Mutating an antibody against a Burkholderia phage tail protein

The target was a phage tail protein from Burkholderia, with the sequence: MNKEQIFAAITPATHQEPIKALGGAKLRFKELSGDARESLTRNMGDDFSNARFEALVVVSTVVDDRDNPMFTLDDVAALRKSRATAISEMAAVSMRINNIGAAAEADAAKN

The starting antibody Fv, numbered sequentially along each chain, was: VH: QVQLQESGPGLVKPSETLSLTCTVSGSSSREYSQHWVRQPPGKGLEGLGVINYKGKALYNSALMSRVTISKDNSKSQVSLKMSSLTAADTAVYYCARTWGFIFLWVWGQGTTVTVSS VL: DIQMTQSPSSLSASLGDRVTISCSASQGIGFGLNWYQQKPDGTVKLLIYYMEFQDSGVPSRFSGSGSGTDYTLTISSLQPEDIATYYCQQNFDVPLTFGGGTKLEIK

Here is the predicted structure of the unmutated complex.
């Protein structure tokens, strides 16, 4: 496997997922790059709010048809004032496609 | 892959201060937070508090007067101190890793602390 | 703090049985409910996050459901390795709080 093949294989992919809170409408979720994950953490600052974290996850991953961000940091306040169940569902889907919390159990099972 | 290992004294006397260390190995901890969770014998899990990547901590309100969580990024360590120990503080103590304070996806093995004369 | 109430406190079932464990929150927590498995040796692992999503490598027989304040962990066909204590945990607000646990044994 050469350098170009490796980079193509590790390019963040986009996933289309239905959202129950939106009547089953499909949204596009892009995998987080390492830089995007670091930016998300920095944008949390000293805050311990899971509502803010969920909004930042949505901002960092939901994209339009051209893979451009659907939301920006300026939208965080509005997202936090929106229906909490909808934002939580979108964040949960984003975490699933990014395998957040995954892998440790699979490695342990390989004994 | 990330591993967490707790270490501490095992046996401590009442009224003393407990000092535990969680050593983090594997990937960078700059984007993650760490929790301390304990389990008294025959009882359930109780969260003690969380420390974010910048070293700011938030505590369980019932214990906040006695508990301090700190971190030393140069040693990849997170510490727990608990003062004024009683027999009720006898428990297995775990450290665990989270992202955004949502869920605890990597847990240490736990370390047993007995508070006894 | 959000109080989590788990039932039953212990449960005995036969291999292959469908097992359900319930968890109730003192207020609405939406998707903010996780499930953990604690093996007899004390090892704790995440099973289900955000109510219904399996952690990677978790067997498909484990599923979560619920809404509002009432949540269920289901094991569709009980296996010998599922002997453990199961805890729910809310992530809606800090501090994170856990249910009292459900000890699962095989008849």
């Amino acid at each position: 496997m050469n350098k170009e093949q490796i980079f193509a294989a590790i390019t963040p992919a986009t996933h289309q997922e239905p959202i129950k809170a939106l009547g089953g409408a499909k949204l596009r979720f892009k995998e987080l790059s390492g830089d995007a994950r670091e930016s998300l953490t920095r944008n949390m600052g000293d805050d311990f709010s899971n509502a803010r974290f969920e909004a930042l996850v949505v901002v960092s991953t939901v994209v339009d048809d051209r893979d451009n961000p659907m939301f920006t940091l300026d939208d965080v306040a509005a997202l936090r004032k929106s229906r909490a169940t909808a934002i939580s569902e979108m964040a949960a889907v984003s975490m699933r496609i990014n395998n957040i919390g995954a892998a440790a159990e699979a490695d342990a099972a390989k004994n | 892959q990330v591993q967490l290992q707790e270490s501490g004294p095992g046996l401590v006397k009442p009224s003393e201060t407990l000092s535990l260390t969680c050593t983090v190995s594997g990937s960078s901890s700059r984007e993650y937070s760490q929790h301390w969770v304990r389990q008294p014998p025959g009882k359930g899990l109780e969260g003690l508090g969380v420390i974010n990547y910048k070293g700011k901590a938030l505590y369980n309100s019932a214990l906040m007067s006695r508990v301090t969580i700190s971190k030393d990024n140069s040693k990849s360590q997170v510490s727990l101190k608990m003062s004024s120990l009683t027999a009720a503080d006898t428990a297995v103590y775990y450290c665990a890793r989270t992202w955004g304070f949502i869920f605890l996806w990597v847990w240490g093995q736990g370390t047993t602390v007995t508070v006894s004369s | 703090d959000i109080q989590m109430t788990q039932s039953p406190s212990s449960l005995s079932a036969s291999l292959g049985d469908r097992v359900t464990i319930s968890c109730s929150a003192s207020q609405g927590i939406g998707f903010g409910l996780n499930w953990y498995q604690q093996k007899p040796d004390g090892t704790v692992k995440l099973l289900i996050y955000y109510m219904e999503f399996q952690d990677s490598g978790v067997p498909s027989r484990f599923s979560g459901s619920g809404s509002g304040t009432d949540y269920t962990l289901t094991i569709s066909s009980l296996q010998p390795e599922d002997i453990a204590t199961y805890y729910c945990q809310q992530n809606f607000d800090v501090p994170l709080t856990f249910g009292g646990g459900t000890k699962l044994e095989i008849k």

All structures and effects on binding described here were computational predictions, not measurements.

Round 1 introduced light-chain G32R in CDR-L1, where the glycine had no stable contact with the target. The mutant ranked level with the starting design, which remained the reference. Arginine formed a salt bridge with target E54 and a hydrogen bond to S88, while heavy-chain I102 lost touch with target N50. The gain and loss may have cancelled.

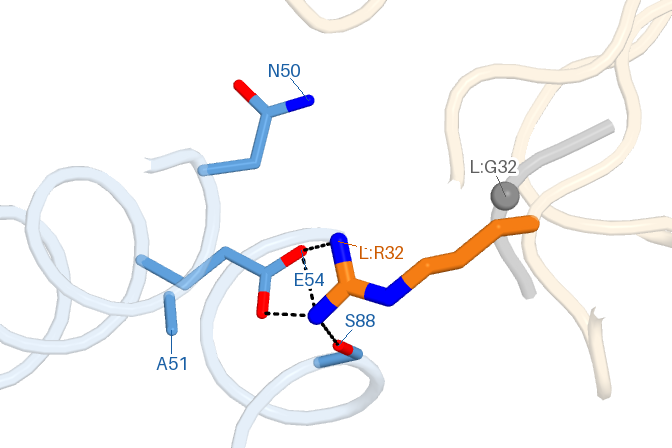
Light-chain G32R near target N50, E54 and S88, with the old side chain gray, the new one orange and target residues blue. Throughout, dashed lines are the polar contacts of just the one model drawn; the text counts only contacts that most of the models share.

Round 2 combined heavy-chain N52M and Y53F in CDR-H2, whose original residues lay against target F48 and T41, respectively. Computed binding went down, and the pair was discarded. Both replacements kept those contacts, with methionine also reaching target D46 and phenylalanine G45. However, heavy-chain K54 lost its salt bridge to target D46, and heavy-chain Y32 its hydrogen bond to target R37. The extra nonpolar contact probably did not repay these polar losses.

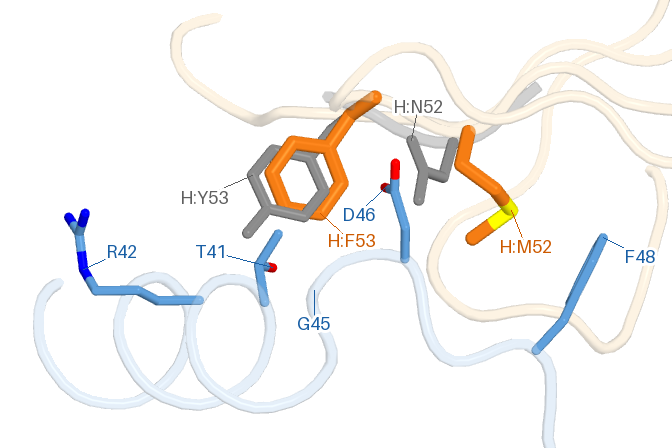
Heavy-chain N52M and Y53F near target T41, G45, D46 and F48.

In round 3, heavy-chain F101A removed a CDR-H3 ring that rested on target F48, at a position whose backbone hydrogen-bonded to target N50. This variant was predicted to bind more weakly. Alanine only grazed F48 and the hydrogen bond disappeared, suggesting that a methyl group was too small to fill the space.

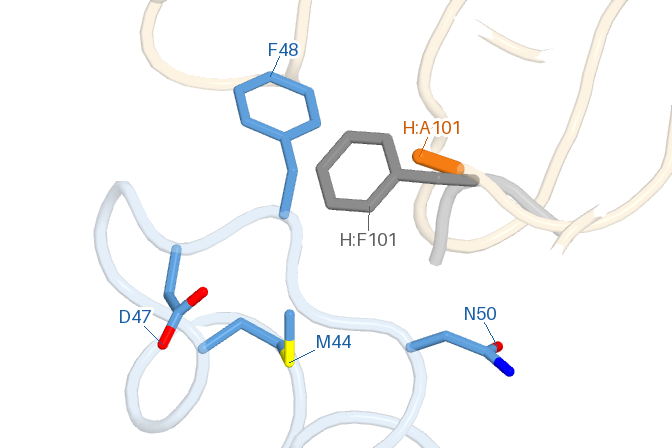
Heavy-chain F101A near target F48 and N50.

Round 4 tested heavy-chain K56N, replacing a lysine that lay across target D46 and F48. It ranked lower than the reference. Asparagine hydrogen-bonded to D46 and still touched F48, although light-chain D55 lost its bond to the backbone of target A102. A positive charge may have suited the acidic target loop better than a neutral amide.

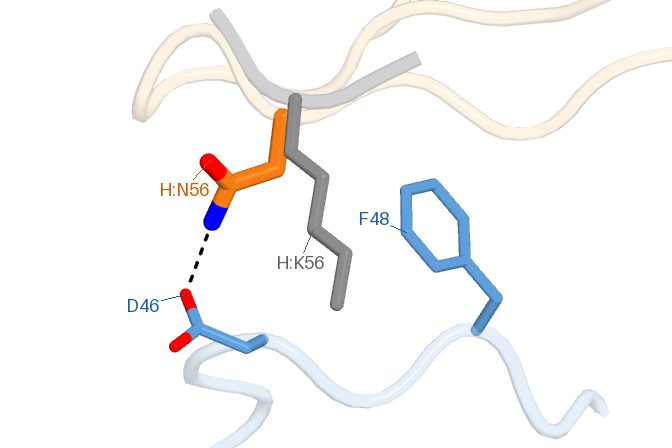
Heavy-chain K56N beside target D46 and F48.

Round 5 paired heavy-chain F101P with light-chain F31L. The heavy-chain phenylalanine had contacted target F48 and N50, and the light-chain one target S88 and E89. Computed binding went up, and the double mutant became the reference. Leucine preserved the contacts at its site, while proline nestled against target F48, N50 and F53. Heavy-chain N52 also gained a hydrogen bond to the backbone of target G45. Proline's ring may have filled space and stiffened CDR-H3 as alanine could not, but neither mutation was tested alone.

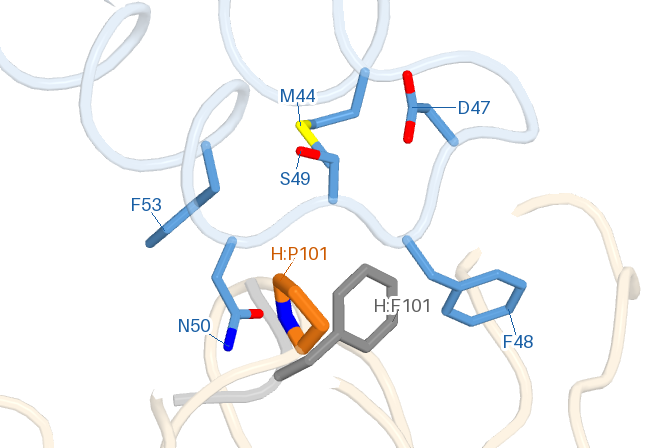
Heavy-chain F101P near target F48, N50 and F53.

In round 6, heavy-chain W105D replaced a CDR-H3 tryptophan that covered target M95, I100, G101 and A102. The ranking hardly moved, and the mutation was not kept. Aspartate touched only G101, while heavy-chain I102 picked up M95. That compensation may explain why the large ring was dispensable.

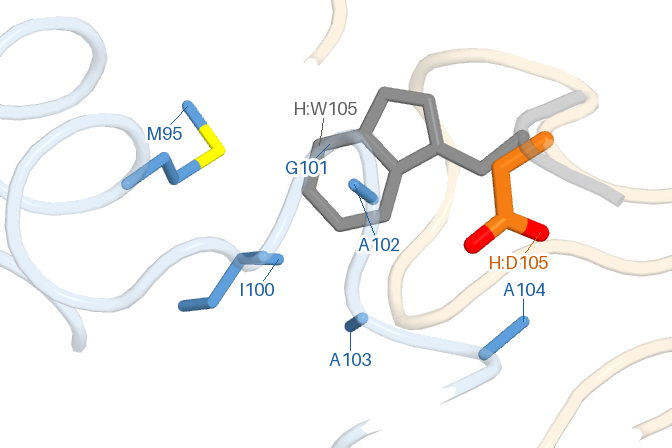
Heavy-chain W105D near target M95, I100, G101 and A102.

Round 7 returned to light-chain G32R, the glycine still lacking a stable partner in the current reference. This time the design was predicted to bind more tightly, and it became the reference. Arginine again paired with target E54, while light-chain Y50 gained a hydrogen bond to target N50 and heavy-chain P101 traded target N50 for M44. Since the salt bridge had also formed in round 1, its value apparently depended on the surroundings, perhaps on the room left by the smaller leucine next door.

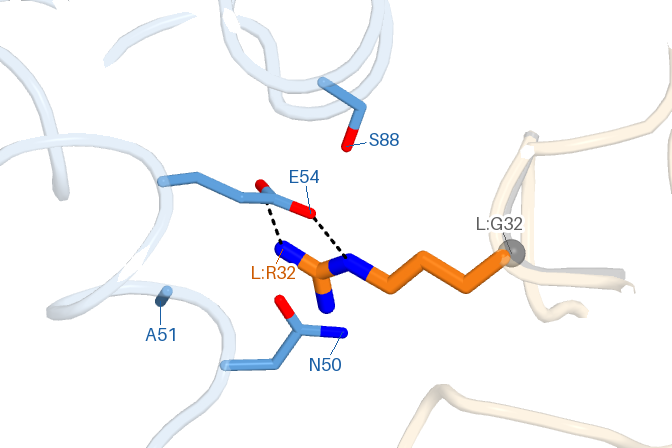
Light-chain G32R near target N50, E54 and S88.

Round 8 made heavy-chain Y53Q and W99V. The tyrosine had leaned on target T41. The CDR-H3 tryptophan had hydrogen-bonded to T41 and sat among target L32, R37, L40, F53 and I100. Computed binding fell sharply, and both mutations were rejected. Glutamine found no lasting partner, valine reached only I100, and the antibody shifted on the target. Emptying a largely hydrophobic pocket was a likely cause, although the lost tyrosine could also have contributed.

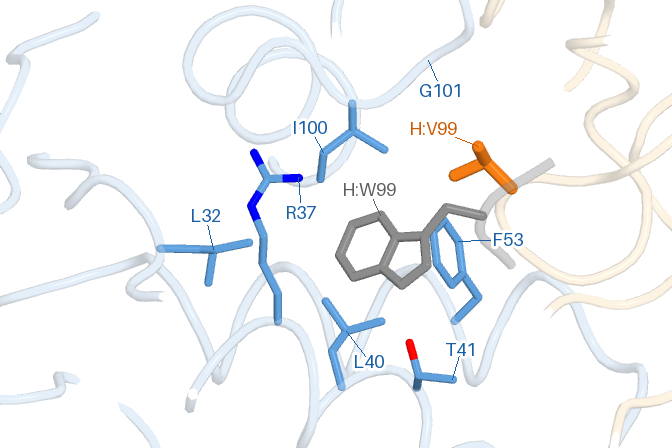
Heavy-chain W99V among target L32, R37, L40, T41, F53 and I100.

In round 9, light-chain D55F replaced a CDR-L2 aspartate that touched target G101 and A102 and hydrogen-bonded to the backbone of A102 and A103. The mutant ranked higher and was carried forward as the reference. Phenylalanine contacted only G101, so the local contacts did not explain the gain. Elsewhere, heavy-chain P101 regained target N50, including a backbone hydrogen bond, and heavy-chain I102 regained target F53. The effect may have been indirect, through the seating of CDR-H3.

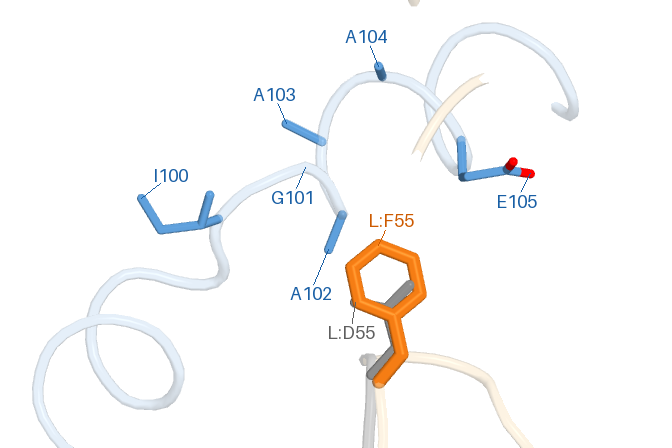
Light-chain D55F near target G101, A102 and A103.

Round 10 tested light-chain F53Y, adding a hydroxyl to a CDR-L2 ring that lay on target A92, V93 and R96. The design was predicted to bind far more weakly. Tyrosine retained only A92, and light-chain R32 and Y50 both lost hydrogen bonds to target N50. The hydroxyl probably fitted poorly against this mostly nonpolar patch of helix and displaced the ring.

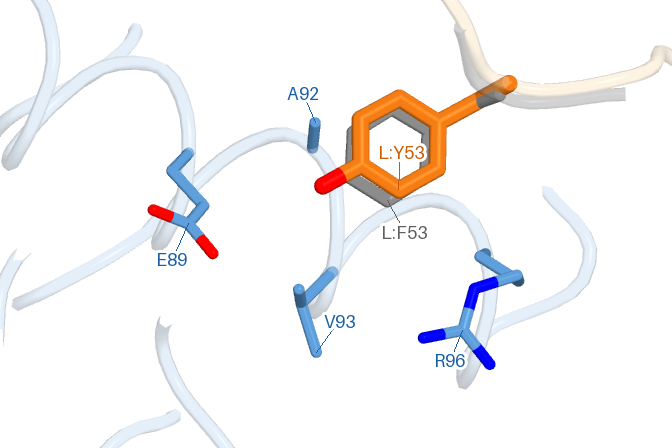
Light-chain F53Y beside target A92, V93 and R96.

Round 11 made heavy-chain W99Y, changing only the tryptophan that occupied the target pocket and hydrogen-bonded to T41. It ranked below the reference. Tyrosine kept target L40, F53 and I100 but missed L32, R37 and T41, and the salt bridge from heavy-chain K54 to target D46 also vanished. Together with the valine variant, this suggested that the pocket favored the breadth and NH donor of an indole.

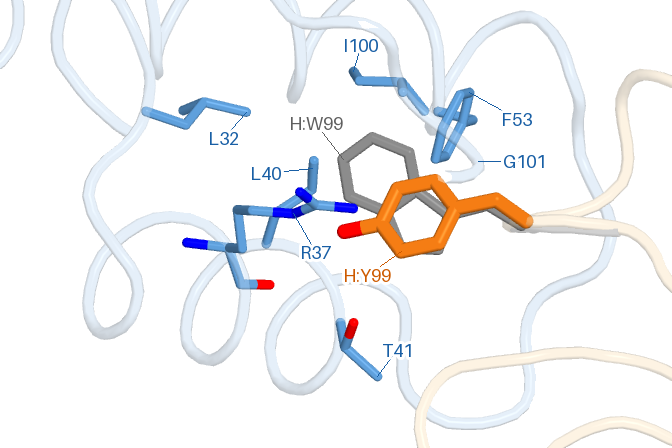
Heavy-chain W99Y among target L32, R37, L40, T41, F53 and I100.

In round 12, heavy-chain E31L replaced a CDR-H1 glutamate that touched target T41 and the similarly charged E38. Computed binding was essentially unchanged, so the reference stood. Leucine contacted the same residues without the charge. Any repulsion had presumably been mild, perhaps screened by water.

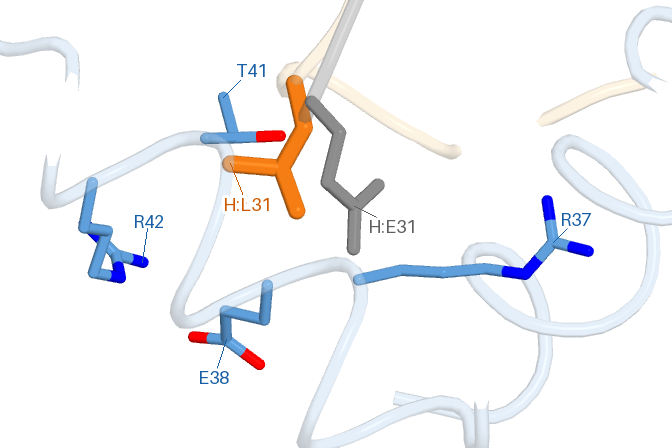
Heavy-chain E31L beside target E38 and T41.

Round 13 combined heavy-chain K54A and light-chain E52S, whose original side chains formed salt bridges with target D46 and K20, respectively. Weaker binding was predicted, and the pair was dropped. Alanine merely touched D46, serine had no stable contact, and heavy-chain W99 and P101 lost their hydrogen bonds to the target. The charge pairs probably helped position the antibody, but their separate contributions could not be resolved.

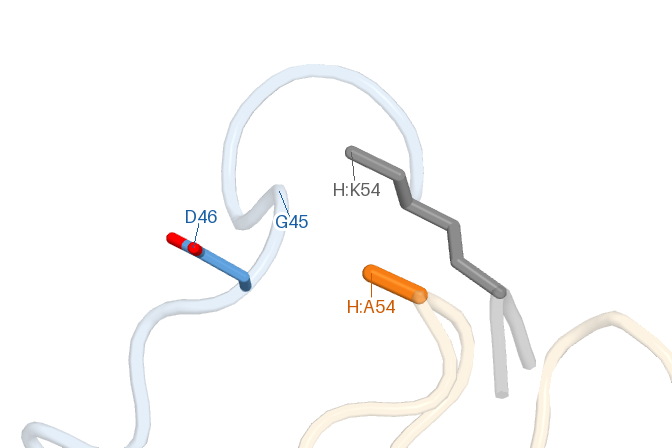
Heavy-chain K54A near target G45 and D46.

Round 14 shortened a CDR-H2 side chain resting on target F48 through heavy-chain L58A. The mutant ranked about the same and was not adopted. Alanine still reached F48, which other heavy-chain residues also surrounded, so leucine's extra bulk seemed unnecessary.

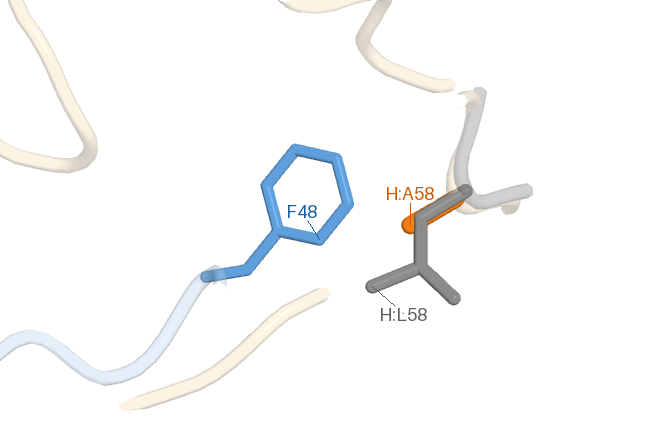
Heavy-chain L58A beside target F48.

In round 15, heavy-chain I102A trimmed a CDR-H3 side chain that contacted target F53 and M95. Computed binding held steady, and the reference was retained. Alanine kept F53 but lost M95, which light-chain Y50 and heavy-chain F103 may have covered adequately. Light-chain R32 and Y50 also lost their hydrogen bonds to target N50, so losing those bonds was unlikely to be the whole explanation for round 10.

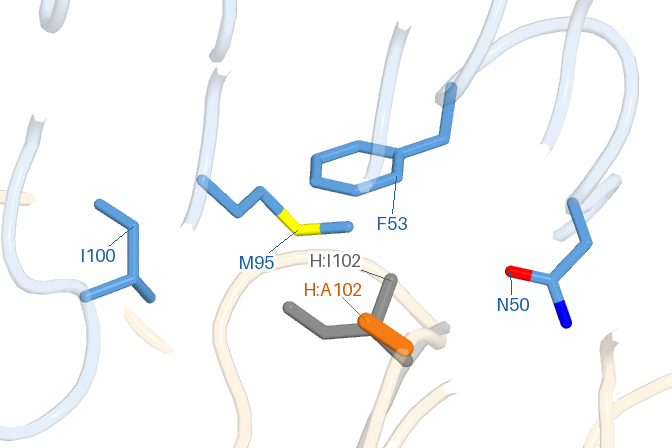
Heavy-chain I102A near target N50, F53 and M95.

The best design was the reference from round 9, carrying heavy-chain F101P and light-chain F31L, G32R and D55F. It ranked far higher than the starting antibody, and its interface was predicted with confidence.

Its sequence was: VH: QVQLQESGPGLVKPSETLSLTCTVSGSSSREYSQHWVRQPPGKGLEGLGVINYKGKALYNSALMSRVTISKDNSKSQVSLKMSSLTAADTAVYYCARTWGPIFLWVWGQGTTVTVSS VL: DIQMTQSPSSLSASLGDRVTISCSASQGIGLRLNWYQQKPDGTVKLLIYYMEFQFSGVPSRFSGSGSGTDYTLTISSLQPEDIATYYCQQNFDVPLTFGGGTKLEIK

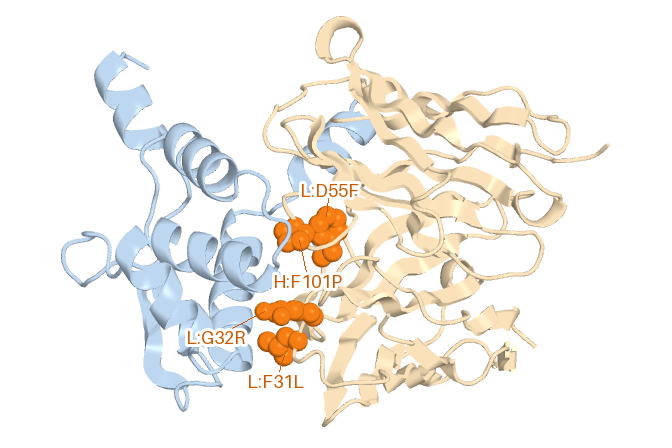
The whole final complex, with the target pale blue, the antibody pale orange and side chains that differ from the start shown as orange spheres.

Overall, the predictions favored well-fitted aromatic anchors supported by complementary charges. The target pocket around L32, L40, F53 and I100 preferred tryptophan at heavy-chain position 99, and the helix bearing target A92, V93 and R96 preferred phenylalanine at light-chain position 53. Proline at heavy-chain 101, introduced with leucine at light-chain 31, suited the surface at target F48 and N50. In that setting, arginine at light-chain 32 complemented target E54, and phenylalanine at light-chain 55 was favored near target G101. The predictions also supported keeping lysines at heavy-chain 54 and 56 near target D46 and glutamate at light-chain 52 opposite target K20, although only heavy-chain 56 was tested alone.

Heavy-chain positions 31, 58, 102 and 105 tolerated the substitutions tried. The changes to avoid, by these predictions, were shrinking heavy-chain W99, adding a hydroxyl to light-chain F53, putting alanine at heavy-chain 101, making heavy-chain N52 and Y53 both less polar, and stripping away the charge pairs.